# Mutating a nanobody against a periplasmic heavy metal sensor

The target is a periplasmic heavy metal sensor from Muribaculaceae. Its site is a helical surface where many charged residues accompany a small, largely nonpolar patch.

Target sequence: MLAITATSIAGATDKGQRAKWFEEMRRYKSEYIAERLKLDDKQKAEFTPVYEQMDIEIGRLNHEMRQLERNIRKNGESVTETEYEKAAEAQFEMRAKEASIERTYFPKFKKILTPQQLYELKNAERDFNRNLMDKHRRIRGNKH

Starting nanobody (VHH) sequence: EVQLVESGGGLVQAGGSLRLSCVASGISVENNPLAWYRQPPGNERDWVATIMRDMTFYADSVKGRFTVSRDNAKNTLYLQMNSLEPEDTATYYCWDIRRDIWGQGTLVTVSS

Backbone model:
Amino acid sequence: MLAITATSIAGATDKGQRAKWFEEMRRYKSEYIAERLKLDDKQKAEFTPVYEQMDIEIGRLNHEMRQLERNIRKNGESVTETEYEKAAEAQFEMRAKEASIERTYFPKFKKILTPQQLYELKNAERDFNRNLMDKHRRIRGNKH
Amino acid sequence: EVQLVESGGGLVQAGGSLRLSCVASGISVENNPLAWYRQPPGNERDWVATIMRDMTFYADSVKGRFTVSRDNAKNTLYLQMNSLEPEDTATYYCWDIRRDIWGQGTLVTVSS
């Protein structure tokens, strides 16, 4: 019986599977955005690395928030008022921090995209999220 | 500190081949998008090729003649240039897209 080995393999497999899933979703998202904005080959080659870098930074921020929320749920009755206040502050700051990250990348996008493409970037992101949500809804609706 | 050093340029006759190298330090060529640009004499820098993960992109003017690749063990990006034309005469640069860092360039001259 190799309980330590089995636990180690399961832990590594879970982390590896999660990393692959996020990487593939990021690739899918950046490809969707590139197609939606009708980027040419040069724009795609320059935009994709910068966009994915921004997405990784925002993803790290979101991960930190999910960690904080998980700790609140896990420790329920043991959570102090100070811990609740800290978590609430993080929730209120979340949108501002995301916007701050996006603002630091705007000059780089401006150098790569046309003004029309730059304006449409947010619409492309909304379209991506809507497309993803519709896909999940159709899967649930098809019980057969 | 990130540095990119190009080499392999020189004089070659039309129809010939050259392989350019870009040795990176401070970053991994495996994990970082890198591009080749070229600047013809008296002109602006033109995009040539980009490698990102398992994807490669090429300008129309070099498709089928140029191939970008890397050697992760040597932390080196390559540009294999075949069927060279006088219009390929330029200083060739390696570019770290995310960090906006350029090498010093290597001169390629293609004679008739």
């Amino acid at each position: 019986m190799l309980a330590i080995t089995a636990t180690s393999i399961a832990g590594a497999t879970d982390k590896g599977q999660r990393a692959k899933w996020f990487e593939e979703m990021r690739r899918y998202k950046s490809e969707y955005i590139a197609e939606r904005l009708k980027l040419d080959d040069k724009q795609k080659a320059e935009f994709t690395p910068v966009y994915e870098q921004m997405d990784i930074e925002i993803g790290r921020l979101n991960h930190e928030m999910r960690q904080l929320e998980r700790n609140i749920r896990k420790n329920g009755e043991s959570v102090t008022e100070t811990e609740y206040e800290k978590a609430a502050e993080a929730q209120f700051e979340m949108r501002a921090k995301e916007a701050s990250i996006e603002r630091t990348y705007f000059p780089k996008f401006k150098k790569i995209l046309t003004p029309q493409q730059l304006y449409e970037l947010k619409n492309a992101e909304r379209d991506f999220n809507r497309n993803l949500m519709d896909k999940h809804r159709r899967i649930r609706g098809n019980k057969h | 500190e990130v540095q990119l050093v190009e080499s392999g340029g020189g004089l070659v006759q039309a129809g010939g081949s050259l392989r350019l190298s870009c040795v990176a330090s401070g970053i991994s060529v495996e994990n970082n998008p890198l591009a080749w640009y070229r600047q013809p004499p008296g002109n602006e820098r033109d995009w040539v090729a980009t490698i990102m993960r398992d994807m490669t992109f090429y300008a129309d003017s070099v498709k089928g003649r140029f191939t970008v690749s890397r050697d992760n063990a040597k932390n080196t990006l390559y540009l294999q240039m075949n069927s060279l034309e006088p219009e390929d005469t330029a200083t060739y640069y390696c570019w770290d897209i995310r960090r906006d860092i350029w090498g010093q360039g290597t001169l390629v001259t293609v004679s008739s």

Numbering is sequential along each chain and follows no antibody scheme. Initially, binder P33, T50, M52, F57 and I97 gather around target A45, T48 and P49, while framework residues Y37 and W47 reach the neighboring stretch from target D41 to E46. All structures and binding effects described here are computed, and none is measured. Each mutant is compared with the reference, the best design up to that point.

## 1. R53E, F57M, W95Y, R98I

What happens when the binder takes on R53E, F57M, W95Y and R98I together?

The combination is expected to reduce affinity sharply and is discarded. In the reference, binder R53 forms a salt bridge with target E52, F57 rests on target K44 and A45, W95 on E46, and R98 on Q53. The mutant has no reliable placement. Reversing the charge beside E52 could cause repulsion, but no single mutation can be blamed.

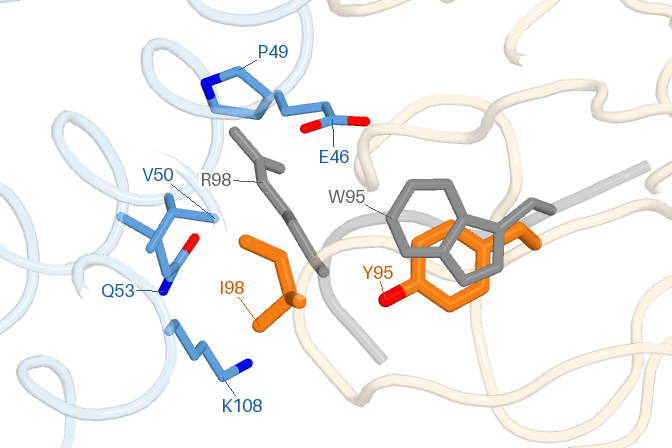
Binder R98I and W95Y near target E46, Q53 and K108, with old side chains in gray, new ones in orange and target residues in blue. Dashes in these pictures mark polar contacts in a single prediction; the text follows the consensus of the predictions, so the two can differ.

## 2. E30S

How does the binder respond to E30S in CDR1?

This mutation is computed to be highly unfavorable, so the starting design remains the reference. Binder E30 has no lasting contact with the target, yet with serine the nanobody cannot be placed with confidence. The contacts do not explain why.

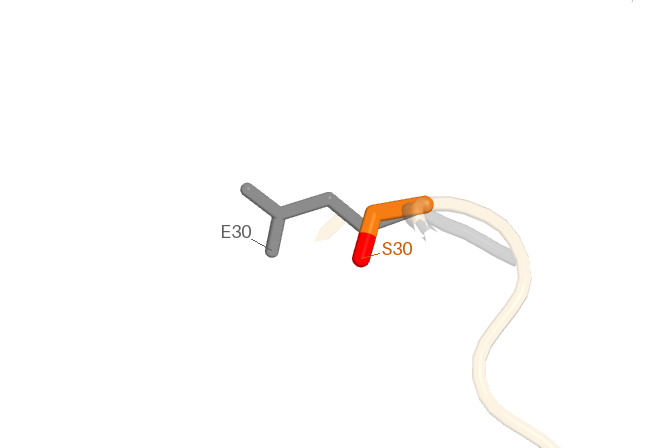
Binder E30S overlaid on the reference pose, with no target residue near enough to draw.

## 3. E30S, M52Y, M55R, R99L

What if E30S comes with M52Y, M55R and R99L?

This set is expected to enhance affinity, and all four mutations enter the reference. Binder Y52 keeps methionine's packing on target T48 and P49, and also packs against and hydrogen-bonds to target E52. Where binder M55 only grazes target E31, R55 forms salt bridges with E31 and E52, although it lies against the positive R27.

Elsewhere, binder D100 gains a salt bridge with target K111, and binder R53 leaves target R27 and E52. Binder positions 30 and 99 have no steady contact before or after. Better pairing with the target's glutamates plausibly explains the gain, though the mutations cannot be credited separately.

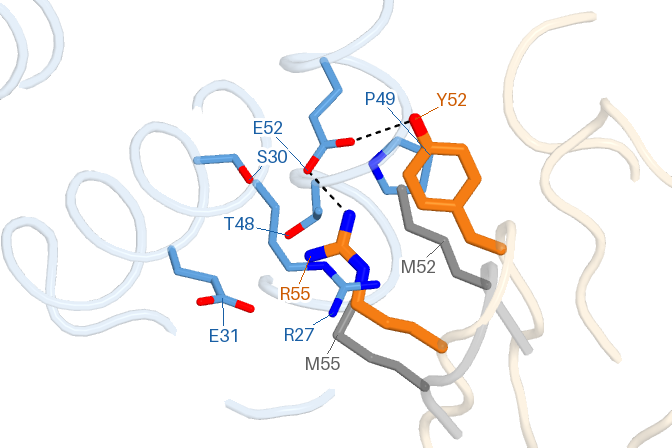
Binder M52Y and M55R with target R27, E31, T48, P49 and E52.

## 4. P33L, Y52G, Y58H, R98L

How does a mutant carrying P33L, Y52G, Y58H and R98L fare?

Predicted affinity falls steeply, and the reference stands. Beforehand, binder P33 sits on target P49, Y58 brushes target D41, and R98 hydrogen-bonds to target Q53. Afterward, no dependable pose emerges. Glycine removes the entire side chain of binder Y52, a reasonable suspect, but its effect is not isolated.

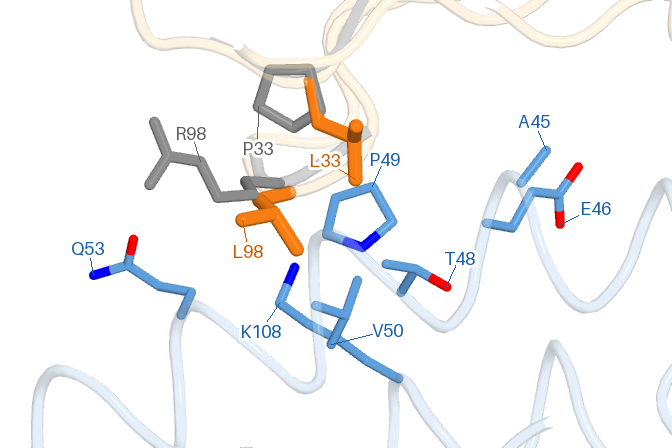
Binder R98L and P33L overlaid on the reference pose near target P49, V50, Q53 and K108.

## 5. Y52R, F57I, W95P, I97V

What follows from Y52R, F57I, W95P and I97V in the binder?

They are computed to be strongly unfavorable and are dropped. In the reference, binder Y52 covers target T48 and P49, F57 covers K44 and A45, and W95 and I97 lean on E46. The mutant's position is uncertain. Losing so much aromatic surface may undo the packing, and proline may distort the backbone leading into CDR3.

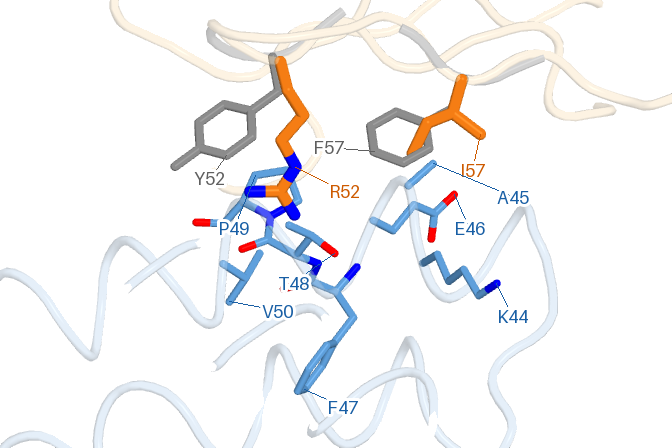
Binder Y52R and F57I overlaid on the reference pose along target K44 to V50.

## 6. P33L, D54E, F57L, R98S

Which way do P33L, D54E, F57L and R98S move the prediction?

A large loss of affinity is expected, so none is kept. The original residues supply packing on target P49 (binder P33), a salt bridge to R27 (binder D54), packing on K44 and A45 (binder F57) and a hydrogen bond to Q53 (binder R98). Without a trustworthy pose for the mutant, it is unclear which change matters most.

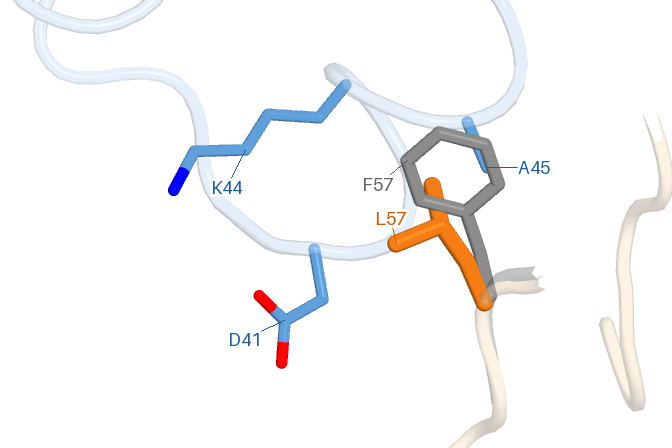
Binder F57L overlaid on the reference pose beside target D41, K44 and A45.

## 7. D54N

What does D54N alone do in the binder's CDR2?

It is expected to reduce affinity greatly and is rejected. Binder D54 forms a salt bridge with target R27, whereas the mutant finds no well-defined placement. Asparagine is similar in size to aspartate but neutral, which suggests that the negative charge matters.

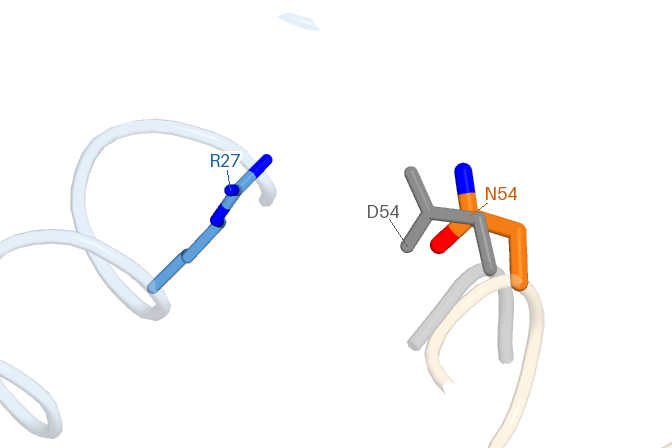
Binder D54N beside target R27.

## 8. R98L

What is the effect of R98L on its own in CDR3?

The mutation is computed to be favorable and joins the reference. Binder R98 packs against and hydrogen-bonds to target Q53. Leucine gives up that hydrogen bond, keeps the packing and a backbone hydrogen bond to target K108, and adds contact with target V50. A nonpolar side chain against valine probably outweighs the lost polar contact. R98L also appears in mutant 4, showing how a combination can mask a useful mutation.

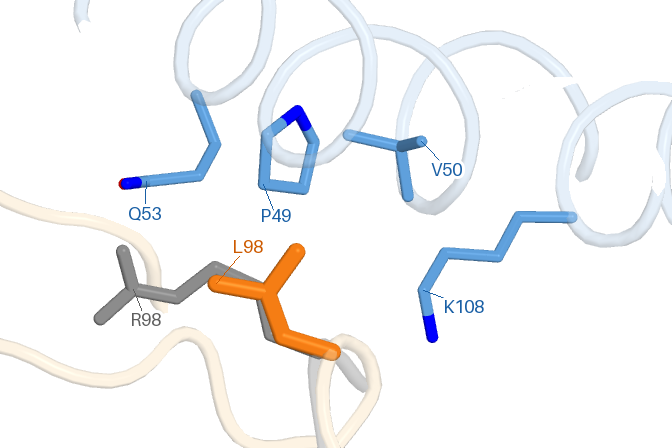
Binder R98L with target P49, V50, Q53 and K108.

## 9. S28T

How does S28T in CDR1 affect the binder?

Predicted affinity is essentially unchanged, and the reference keeps serine. Neither side chain engages the target steadily. Binder I97 picks up packing on target E46, with no evident benefit.

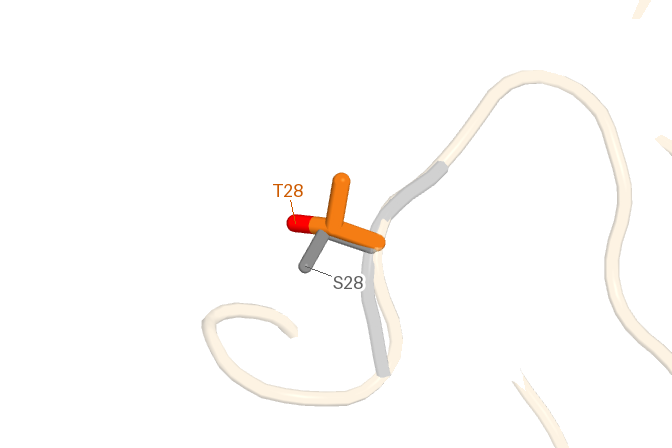
Binder S28T, with no target residue within drawing range.

## 10. R53G

What happens when R53G removes a binder side chain from CDR2?

The change is computed to be roughly neutral and is not carried forward. In this reference, binder R53 forms a salt bridge with target E23, while glycine makes no lasting contact. That bridge seems to contribute little, unlike the one from neighboring D54.

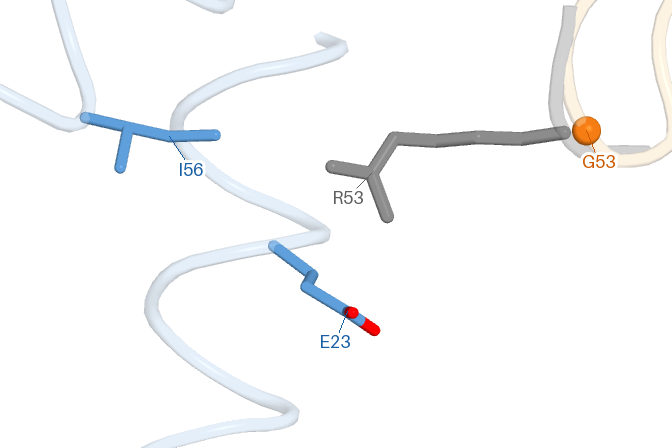
Binder R53G with target E23 and I56.

## 11. S30E, Y52F, R55G, L98R

How do S30E, Y52F, R55G and L98R act together?

They are expected to reduce affinity substantially, leaving the reference in place. The nanobody adopts a different pose: binder F52 lies on target W21, E24 and M25, and binder R98 on target Y28, Y32 and F128, hydrogen-bonding to Y28. Binder E30 and G55 have no stable partners. Losing both the tyrosine hydroxyl and R55 may release CDR2 from target E31 and E52.

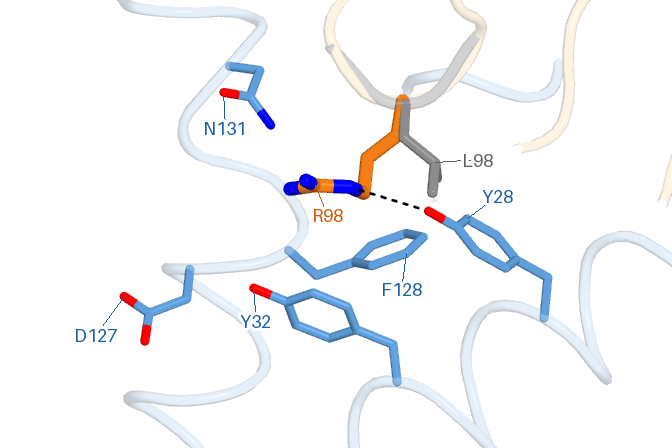
Binder L98R near target Y28, Y32 and F128, with the reference overlaid on the mutant's pose.

## 12. Y52N, R53G, R55L, I97S

What comes of combining Y52N, R53G, R55L and I97S?

The result is computed to be very unfavorable, and the mutant is set aside. It has no convincing pose. Leucine cannot replace the salt bridges from binder R55 to target E31 and E52, and asparagine offers target T48 and P49 less surface than tyrosine. These seem likelier causes than R53G, which is about neutral alone, though a cost from changing the lightly contacting I97 remains possible.

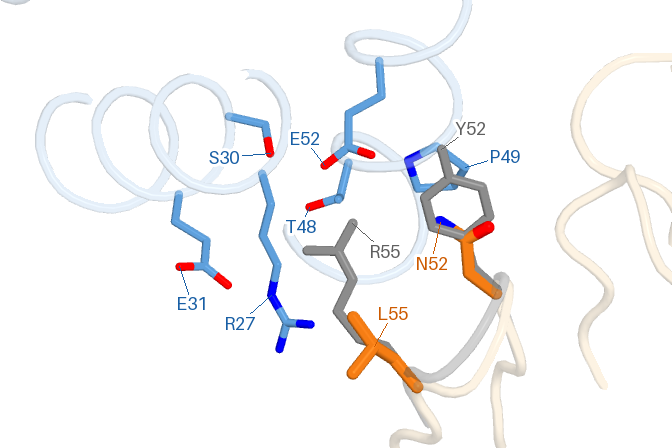
Binder R55L and Y52N overlaid on the reference pose near target R27, E31, T48, P49 and E52.

## 13. Y52H, R53N, I97Q, L98W

Where do Y52H, R53N, I97Q and L98W leave the binder?

Much weaker binding is predicted, so the reference holds. Binder H52 retains only target P49, N53 trades the E23 bridge for a glancing touch on target R27, and W98 keeps target Q53 but loses V50 and K108. Binder Q97 packs on target E46 and hydrogen-bonds to its backbone. That gain apparently cannot compensate, especially as binder W95 loses E46 and binder D100 loses target K111.

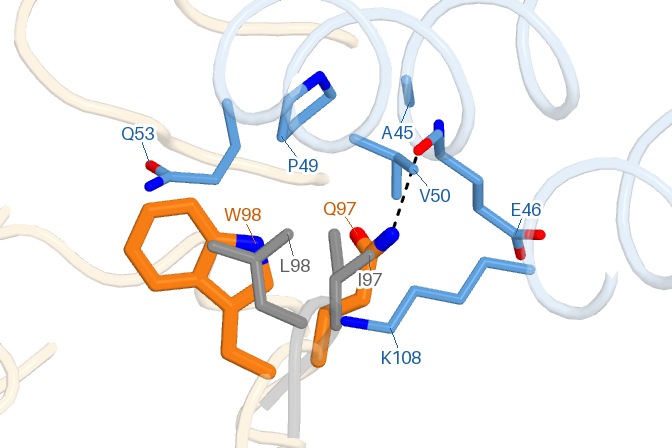
Binder L98W and I97Q with target E46, V50, Q53 and K108.

## 14. I97F

What does an aromatic ring do when I97F places it in CDR3?

It is expected to reduce affinity by a wide margin, and isoleucine stays. Binder I97 skims target A45, E46, P49, V50 and K108. Phenylalanine packs on E46, but binder Y37, T50 and R53 lose their respective contacts with target K42, A45 and E23. The bulkier ring may nudge the rest of the interface out of place.

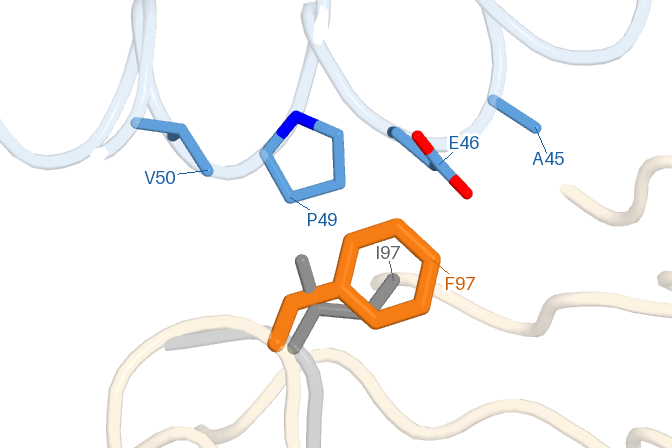
Binder I97F with target A45, E46, P49 and V50.

## 15. Y52L

How does the binder fare with Y52L alone?

This mutation is computed to be unfavorable and is not adopted. Leucine still packs on target T48 and P49 but lacks tyrosine's packing and hydrogen bond with target E52. Reaching that glutamate therefore appears to be part of tyrosine's value.

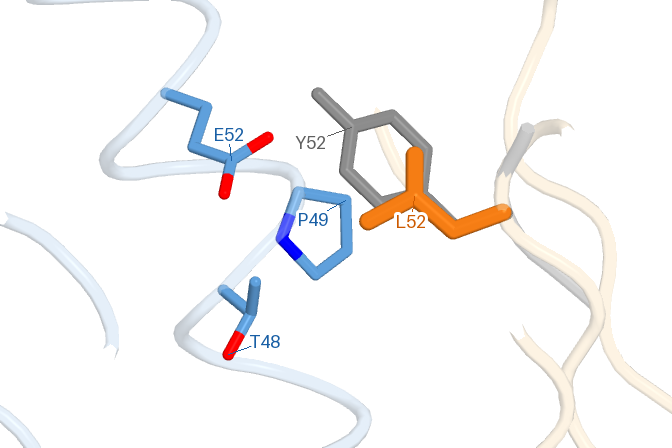
Binder Y52L with target T48, P49 and E52.

## The resulting design and what the target wants

The best design is mutant 8, carrying E30S, M52Y, M55R, R98L and R99L. It is expected to bind far better than the starting nanobody, and its interface is predicted with moderate confidence.

Final sequence: EVQLVESGGGLVQAGGSLRLSCVASGISVSNNPLAWYRQPPGNERDWVATIYRDRTFYADSVKGRFTVSRDNAKNTLYLQMNSLEPEDTATYYCWDILLDIWGQGTLVTVSS

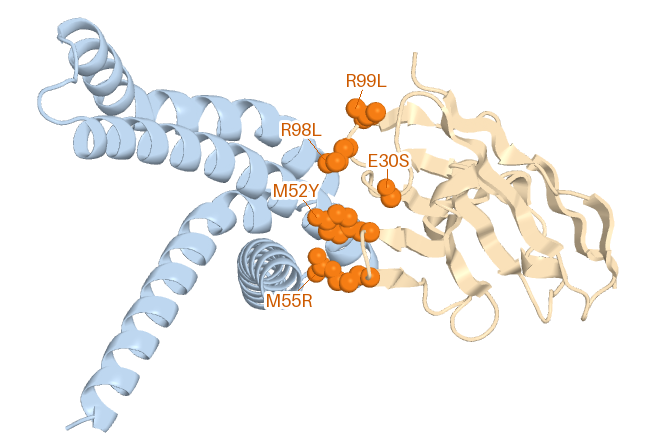
The whole final complex, with the target in pale blue, the binder in pale orange and side chains that differ from the start as orange spheres.

The predictions favor a binder that covers the nonpolar patch and pairs with the charges around it. In CDR2, that means tyrosine at 52 to span target T48, P49 and E52, aspartate at 54 for target R27, and probably arginine at 55 for target E31 and E52, although R55 is never tested alone. In CDR3, they favor leucine at 98 against target V50 and Q53, and isoleucine over phenylalanine at 97.

Binder P33, Y37, W47, T50, F57 and W95 supply further packing, while K63 and D100 pair with target D41 and K111, though their individual importance is untested. Binder positions 28 and 53 tolerate the single mutations tried. The predictions argue against neutralizing D54, shortening Y52, adding bulk at 97, or assuming that a residue without target contacts is safe to change.